The target is a bacterial NUDIX domain-containing protein.

Target sequence: MTITKESYNNVNFCLKCGNVMLLGDDREGKMRPQCSECGWTFYKNPIPASACIILNDKNELVVIKRKYEPNAGGWALPSGYVEIDQTPAECAVDEMKEETGLDGEVLVQLGYDTEYSPIYEKVISFGFLMKITGGKLQAGDDAVEACYVSFDELPKIVFPSHIKFIGIVKALYSNEND

Starting binder: SVLEEFYKYEEIIEEFVPYAREAKRRFGTESLPNLFFLFLINSKKPAAKKLARFVISLPYEEREEIYEEFRRRVQ

Predicted starting complex, target first:
Amino acid sequence: MTITKESYNNVNFCLKCGNVMLLGDDREGKMRPQCSECGWTFYKNPIPASACIILNDKNELVVIKRKYEPNAGGWALPSGYVEIDQTPAECAVDEMKEETGLDGEVLVQLGYDTEYSPIYEKVISFGFLMKITGGKLQAGDDAVEACYVSFDELPKIVFPSHIKFIGIVKALYSNEND
Amino acid sequence: SVLEEFYKYEEIIEEFVPYAREAKRRFGTESLPNLFFLFLINSKKPAAKKLARFVISLPYEEREEIYEEFRRRVQ
């Protein structure tokens, strides 16, 4: 997907100094919003997010039912956007606690994928396999419901990246290759 | 010991060593434990899945012991 001039129509004022942004050459032939006064250049990048694969002792997966749009009422992994002051791994730990009430730690980084967002156009989602270290499963304020489900009884998961991460971990417990 | 169990998977570990040395050269050693795990997950060998499940079942200190031994191995 190629960013167009229309994608920049909402970048009118500089976040650094408040002056007008104009389209200008970034010295490599790309037209980007640049501040007319301080020279700050807006680079439109995918938004990073972290998603959590959380298993209990029965190898049942935690899924949450989303409360808010987009995809309200749909099922997903516990997840959230990475803040500037945290790594994707730290985000995963924080989102695990906030959305599920469970304390945990990252066991494995599963990789990443990209997906469409109606708000941000593109999100890079980083997947993490988590270990539960405490707490009890309880839906956070931003979720309608939080459940343990077996891999064979998963509800429809609304994000393709989450489906990919689930598949990776499910493969570890497959009897097909034992 | 945890290392005794780890060494039961010597064939799988040796398969990864060449990739680990290349990864070390390009990215340093801090990512090697995670790359090792991803190698195991992507292997079609049942022994690799068993090793992956073994490692993730361990308490933190024992996982770190495995990772430290692995780092020594790929020097």

All structures and effects below come from comparing computed models, not from measurements.

Carrying Phe37Leu and Tyr60Arg, the first mutant was predicted to bind far more strongly than the starting design. In binder helix 2, Phe37 had rested against the target's Val108, Leu129 and Leu172, of which the smaller leucine kept only Val108. In helix 4, Tyr60 had only grazed target Glu105, whereas arginine formed a salt bridge with it. Elsewhere, binder Asn34 and Ala52 gained packing against target Val108 and Leu172 respectively, and the backbone of binder Ser57 bonded to target Lys131, while binder Ile41 lost its packing with target Ile168 and Leu172. The new charge pair is an appealing explanation, but the mutations came together, so neither can take the credit alone. Both went into the baseline, the best design so far.

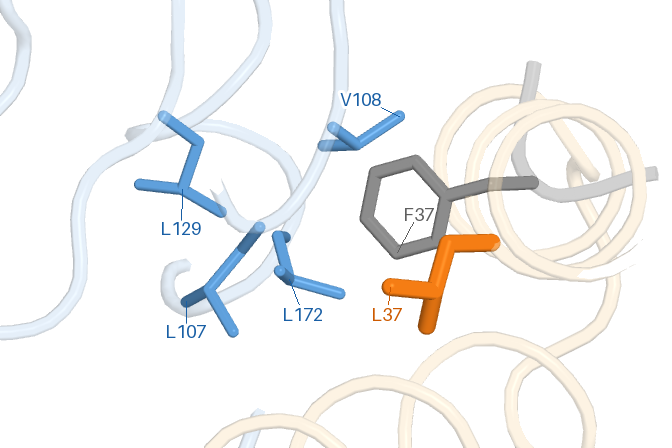
Phe37Leu, with the old side chain in gray, the new one in orange, and target Leu107, Val108, Leu129 and Leu172 in blue. Only one of the repeated predictions is pictured each time, with dashes for its possible hydrogen bonds; the text follows the consensus of the predictions, so the two can differ.

Next came Phe70Leu, and the predicted verdict was a gain. Neither side chain at this helix 4 position made steady contact with the target, so the contacts don't explain the result. Leucine may have suited the binder's own packing better. The mutation joined the baseline.

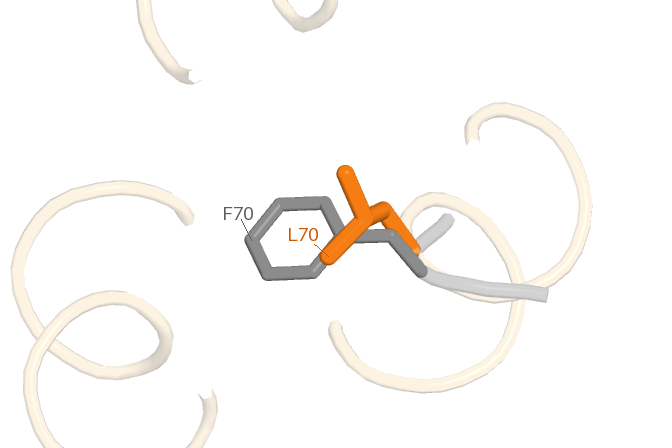
Phe70Leu, with no target residue near enough to draw.

The modelled grip of the Ser57Ala mutant on the target neither tightened nor loosened appreciably. This helix 3 residue hydrogen-bonded to target Lys131 through its backbone, and alanine did the same. The serine hydroxyl therefore seemed dispensable, as one might expect when the main chain makes the contact. The baseline kept Ser57.

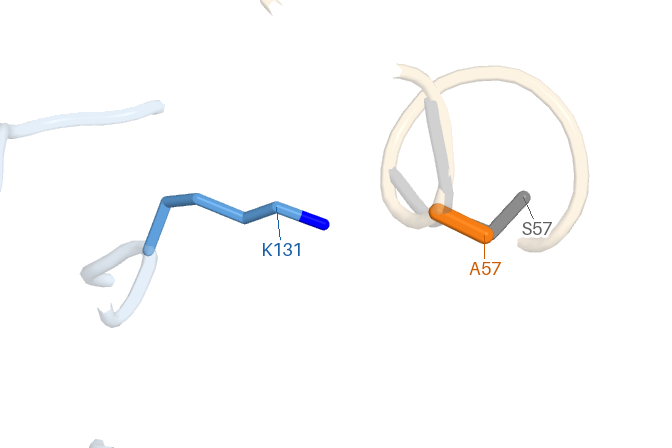
Ser57Ala beside target Lys131.

Taken together, Ile41Lys and Ile56Phe amounted to a large predicted setback. In the baseline, Ile41 in helix 2 lay at the fringe of the target's Val108, Leu110, Ile168 and Leu172. Ile56 in helix 3 nestled against target Leu107 and Leu129, with its backbone bonded to target Lys131. The mutant could not be placed reliably on the target, leaving no new contacts to read. A charge beside hydrophobic residues could be costly, and so could a bulky ring in a space that fitted isoleucine, but the two effects were not separated. Neither mutation was kept.

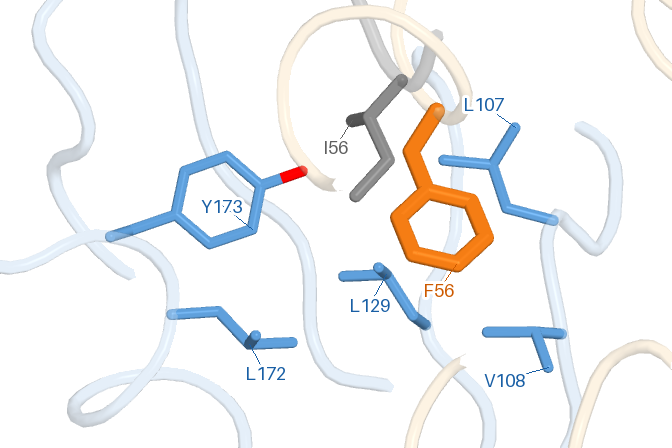
Ile56Phe among target Leu107, Val108, Leu129, Leu172 and Tyr173.

With Asn34Gln, the design was expected to be a stronger binder than the baseline. The asparagine, in helix 2, had touched target Val108 and hydrogen-bonded to the backbone of target Gln109. Glutamine preserved both interactions and also packed against Gln109. It carries the same amide on a chain one methylene longer, which probably let it lie along the target's strand while still reaching the backbone. Gln34 was carried forward.

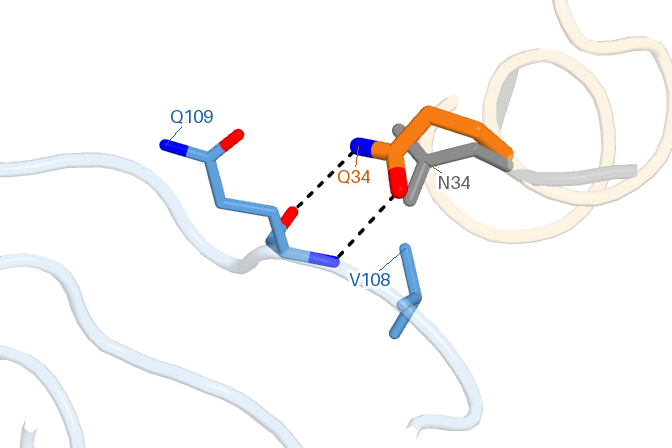
Asn34Gln beside target Val108 and Gln109.

For Ser57Lys, the computed verdict was neutral. Lysine kept this position's backbone bond to target Lys131 and added hydrogen bonds to target Asn59 and the backbone of target Asn56. Meanwhile, the neighbouring binder residue Ile56 lost its own backbone bond to Lys131. The gains and the loss may have cancelled, or bonds made by a flexible lysine may simply have been worth little. Serine stayed.

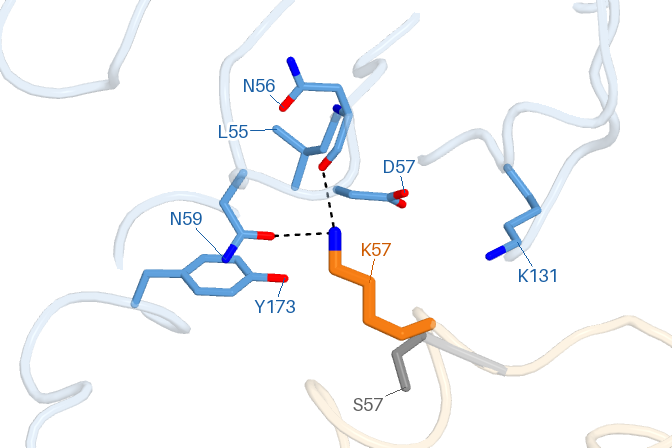
Ser57Lys with nearby target residues, including Asn56, Asn59 and Lys131.

The predicted grip of the Arg63Lys mutant loosened sharply. From helix 4, Arg63 had formed a salt bridge with target Glu105 and leaned on target Leu107, despite the like charge of target Lys131 nearby. With lysine, no trustworthy binding arrangement emerged. Since the positive charge was preserved, the likely difference was arginine's longer reach and flat guanidinium group, which can offer several hydrogen bonds while lying against a hydrophobic neighbour. The baseline retained Arg63.

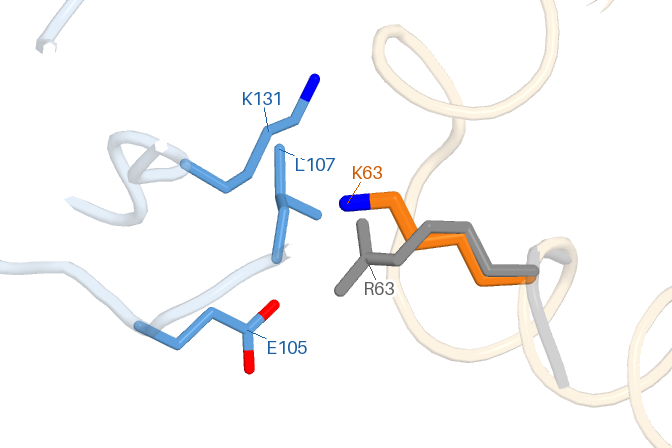
Arg63Lys laid onto the earlier design's pose, with target Glu105, Leu107 and Lys131.

In sum, Gln34Glu was a setback in the predictions. Glutamate still touched target Val108, but lost both the packing against target Gln109 and the hydrogen bond to its backbone. The two side chains have almost the same shape, yet a charged carboxylate cannot donate a hydrogen bond as an amide can. This suggested that the target's backbone needed a donor here, although the cost of taking a charge out of water could also have contributed. Gln34 remained.

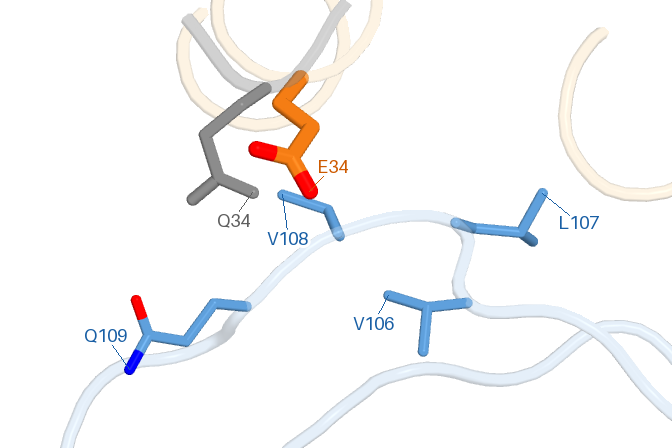
Gln34Glu alongside target Val106, Leu107, Val108 and Gln109.

Carrying Ser57Pro, the binder was predicted to be far weaker than the baseline. Position 57 still made its backbone bond to target Lys131, but binder Ile56 lost its bond to that residue, and binder Gln34 no longer packed against target Gln109. Proline lacks a backbone NH and restricts the main chain, so it probably distorted this part of helix 3. That would fit the tolerance for alanine and lysine, both comfortable in helices. The mutation was dropped.

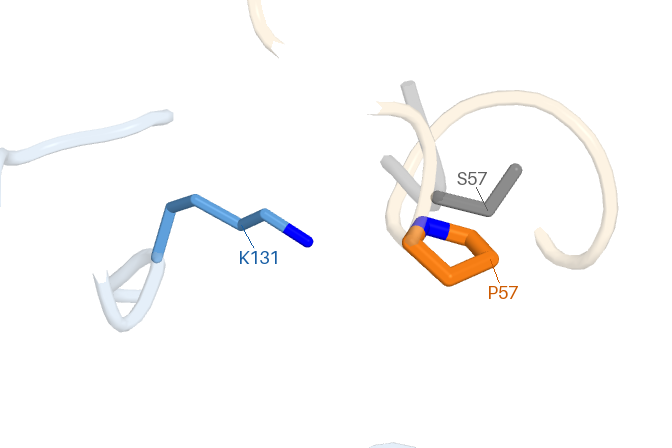
Ser57Pro beside target Lys131.

Phe27Gly was evaluated next, and the computed verdict was a gain. This residue sat in a binder loop and had no consistent contact with the target before or after, so the contacts offer no explanation. Glycine can adopt backbone angles that other residues find difficult, and it might have eased the turn leading into helix 2. Gly27 became part of the baseline.

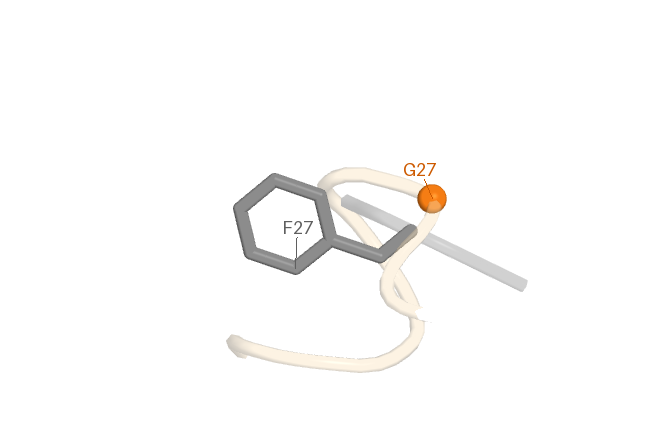
Phe27Gly, with no target residue within drawing range.

With Gln34Leu, the binder's modelled hold on the target slackened greatly. Glutamine had supplied packing against target Val108 and Gln109 plus the bond to the Gln109 backbone, whereas the leucine mutant found no dependable position on the target. Leucine offers hydrophobic surface, but its side chain cannot hydrogen-bond. As with glutamate, the result pointed to a need for the amide, and the baseline was unchanged.

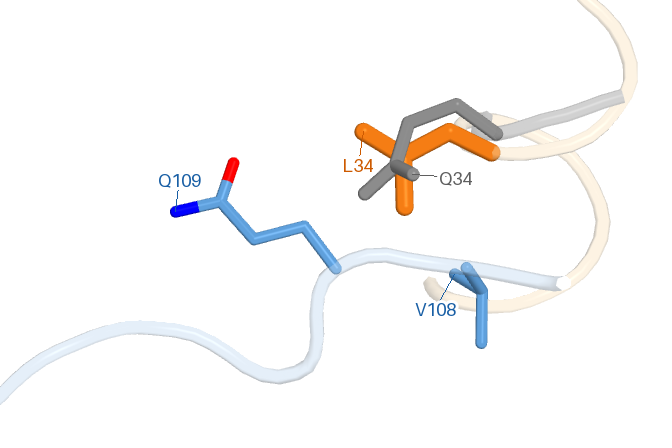
Gln34Leu laid onto the earlier design's pose, with target Val108 and Gln109.

The prediction for Arg53Tyr came down to a large setback. Arg53, in helix 3, had lain against the target's Leu172 and Tyr173 and hydrogen-bonded to the Leu172 backbone. Tyrosine kept only the Tyr173 contact. Over in helix 2, binder Gln34 lost its packing with target Val108, as did binder Leu37 with target Leu107. A rigid ring probably could not reproduce arginine's combination of a flexible stem and a hydrogen-bonding tip, and may have nudged the whole binder aside. Arg53 was retained.

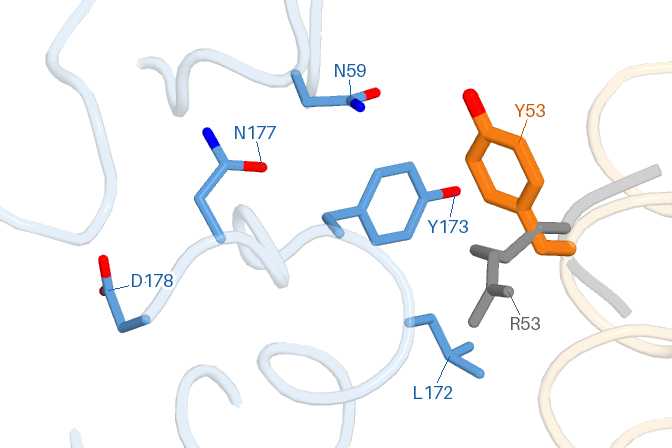
Arg53Tyr with target Asn59, Leu172, Tyr173, Asn177 and Asp178.

Bearing Leu38Phe, the design was expected to bind more weakly than the baseline. Leu38 in helix 2 had sat against target Val108, while phenylalanine only brushed target Val108 and Gln109. One helical turn away, binder Gln34 lost its packing against both residues along with its hydrogen bond. The larger ring seemed to crowd a useful neighbour without gaining a good seat of its own, and leucine stayed.

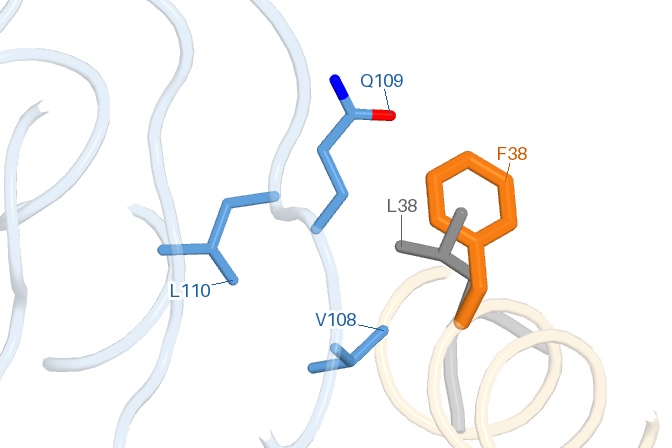
Leu38Phe near target Val108, Gln109 and Leu110.

On Pro46Lys, the predicted verdict was a loss. In the baseline, this helix 3 proline had no lasting contact with the target, and lysine made only a glancing approach to target Asp178, with no salt bridge. The contacts don't account for the loss. Proline often sits well at the start of a helix, so it may have been helping the binder keep its shape. It was left in place.

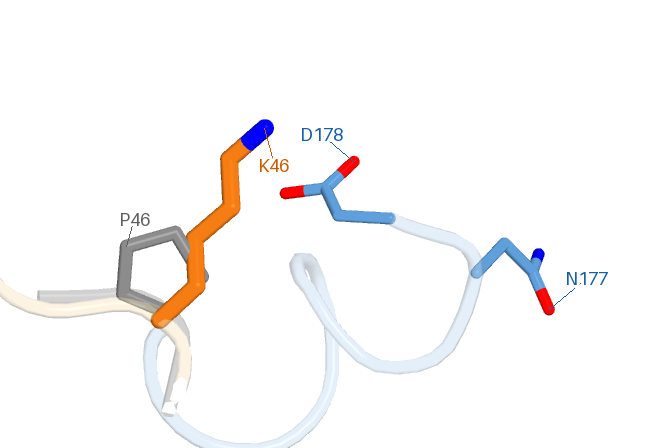
Pro46Lys near target Asn177 and Asp178.

The computed grip of the Arg60Pro mutant was much looser. Arginine's salt bridge with target Glu105 gave way to a marginal contact, and binder Ser57 lost its backbone bond to target Lys131. Proline removed the positive charge and may also have reshaped the backbone where helix 3 leads into helix 4, so the damage cannot be assigned to the salt bridge alone. The baseline kept Arg60.

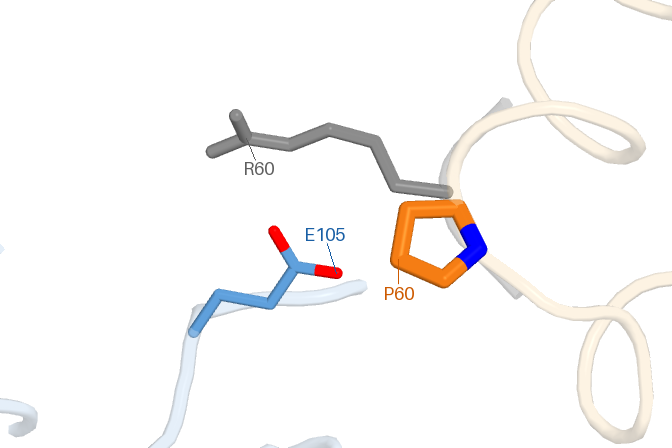
Arg60Pro beside target Glu105.

Overall, Thr29Asn was a neutral change in the predictions. Neither residue at this binder loop position engaged the target steadily, and the loop apparently accepted one small polar side chain about as well as the other. Thr29 stayed.

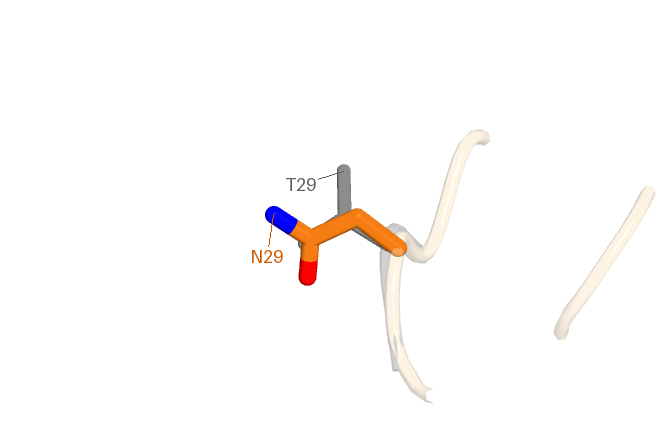
Thr29Asn, with no target residue close enough to show.

Carrying Gln34Ser, the binder was modelled as far weaker than the baseline. Serine merely skimmed target Leu107 and Val108, giving up glutamine's packing and its bond to the backbone of target Gln109. A hydroxyl can donate a hydrogen bond, but on so short a side chain it presumably could not reach. Among the residues tried here, only asparagine and glutamine combined a donor with enough length. Gln34 was kept.

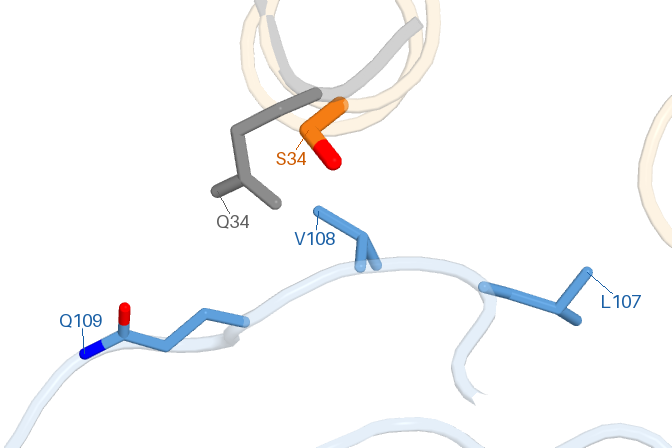
Gln34Ser beside target Leu107, Val108 and Gln109.

For Arg53Thr, the computed verdict was a loss. Threonine still packed against target Leu172 and Tyr173 but made no bond to the Leu172 backbone. Binder Lys49 gained a hydrogen bond to the backbone of target Ala171, while binder Leu38 and Ala52 lost their packing with target Val108 and Leu172 respectively. Both replacements for Arg53 thus lacked its hydrogen bond, which suggested that the bond mattered. Threonine may have cost less than tyrosine because it preserved this position's packing. The mutation was not adopted.

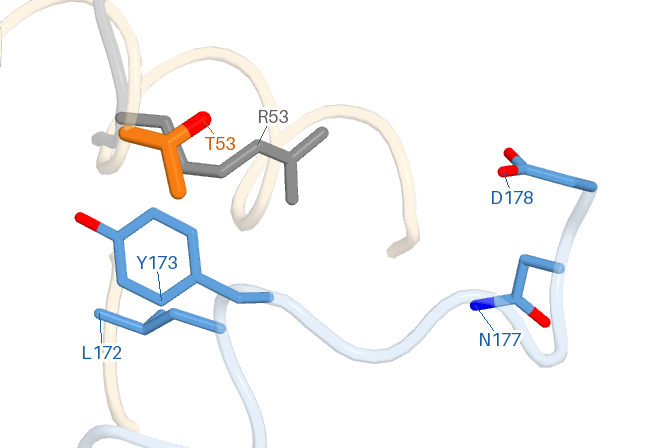
Arg53Thr with target Leu172, Tyr173, Asn177 and Asp178.

The best design of the series carried Phe27Gly, Asn34Gln, Phe37Leu, Tyr60Arg and Phe70Leu, and it was predicted to bind far better than the start, with a confidently modelled interface.

Final binder: SVLEEFYKYEEIIEEFVPYAREAKRRGGTESLPQLFLLFLINSKKPAAKKLARFVISLPREEREEIYEELRRRVQ

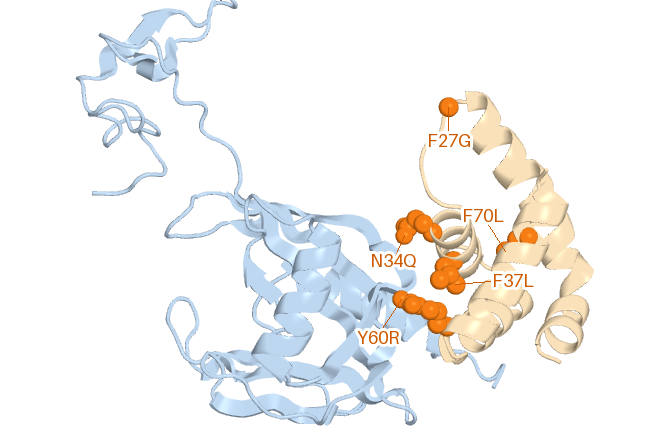
The whole final complex, with the target in pale blue, the binder in pale orange and the side chains that differ from the start as orange spheres.

For this target, the predictions favored a hydrophobic centre ringed by well-placed polar contacts. In the best design, binder Leu37, Leu38 and Ile56 covered the target's strand residues Leu107, Val108 and Leu129, while binder Ile41, Lys49 and Ala52 gathered around Leu172 on a target helix. Around that centre, the models preferred glutamine at binder position 34 to reach the backbone of target Gln109, and arginine at 53 to bond to the backbone of target Leu172. Arginines at 60 and 63 paired with target Glu105. Binder positions 56 and 57 held target Lys131 through their main chain, with serine, alanine and lysine about equally acceptable at 57. Away from the interface, Gly27 and Leu70 were favored over phenylalanine, and Pro46 over lysine, for reasons the contacts did not reveal.

The predictions argued against proline at binder positions 57 and 60, phenylalanine at 38, and the combination of Lys41 with Phe56. They also disfavored giving up the amide at 34 or the arginine at 53 or 63, even for substitutes as similar as glutamate at 34 and lysine at 63.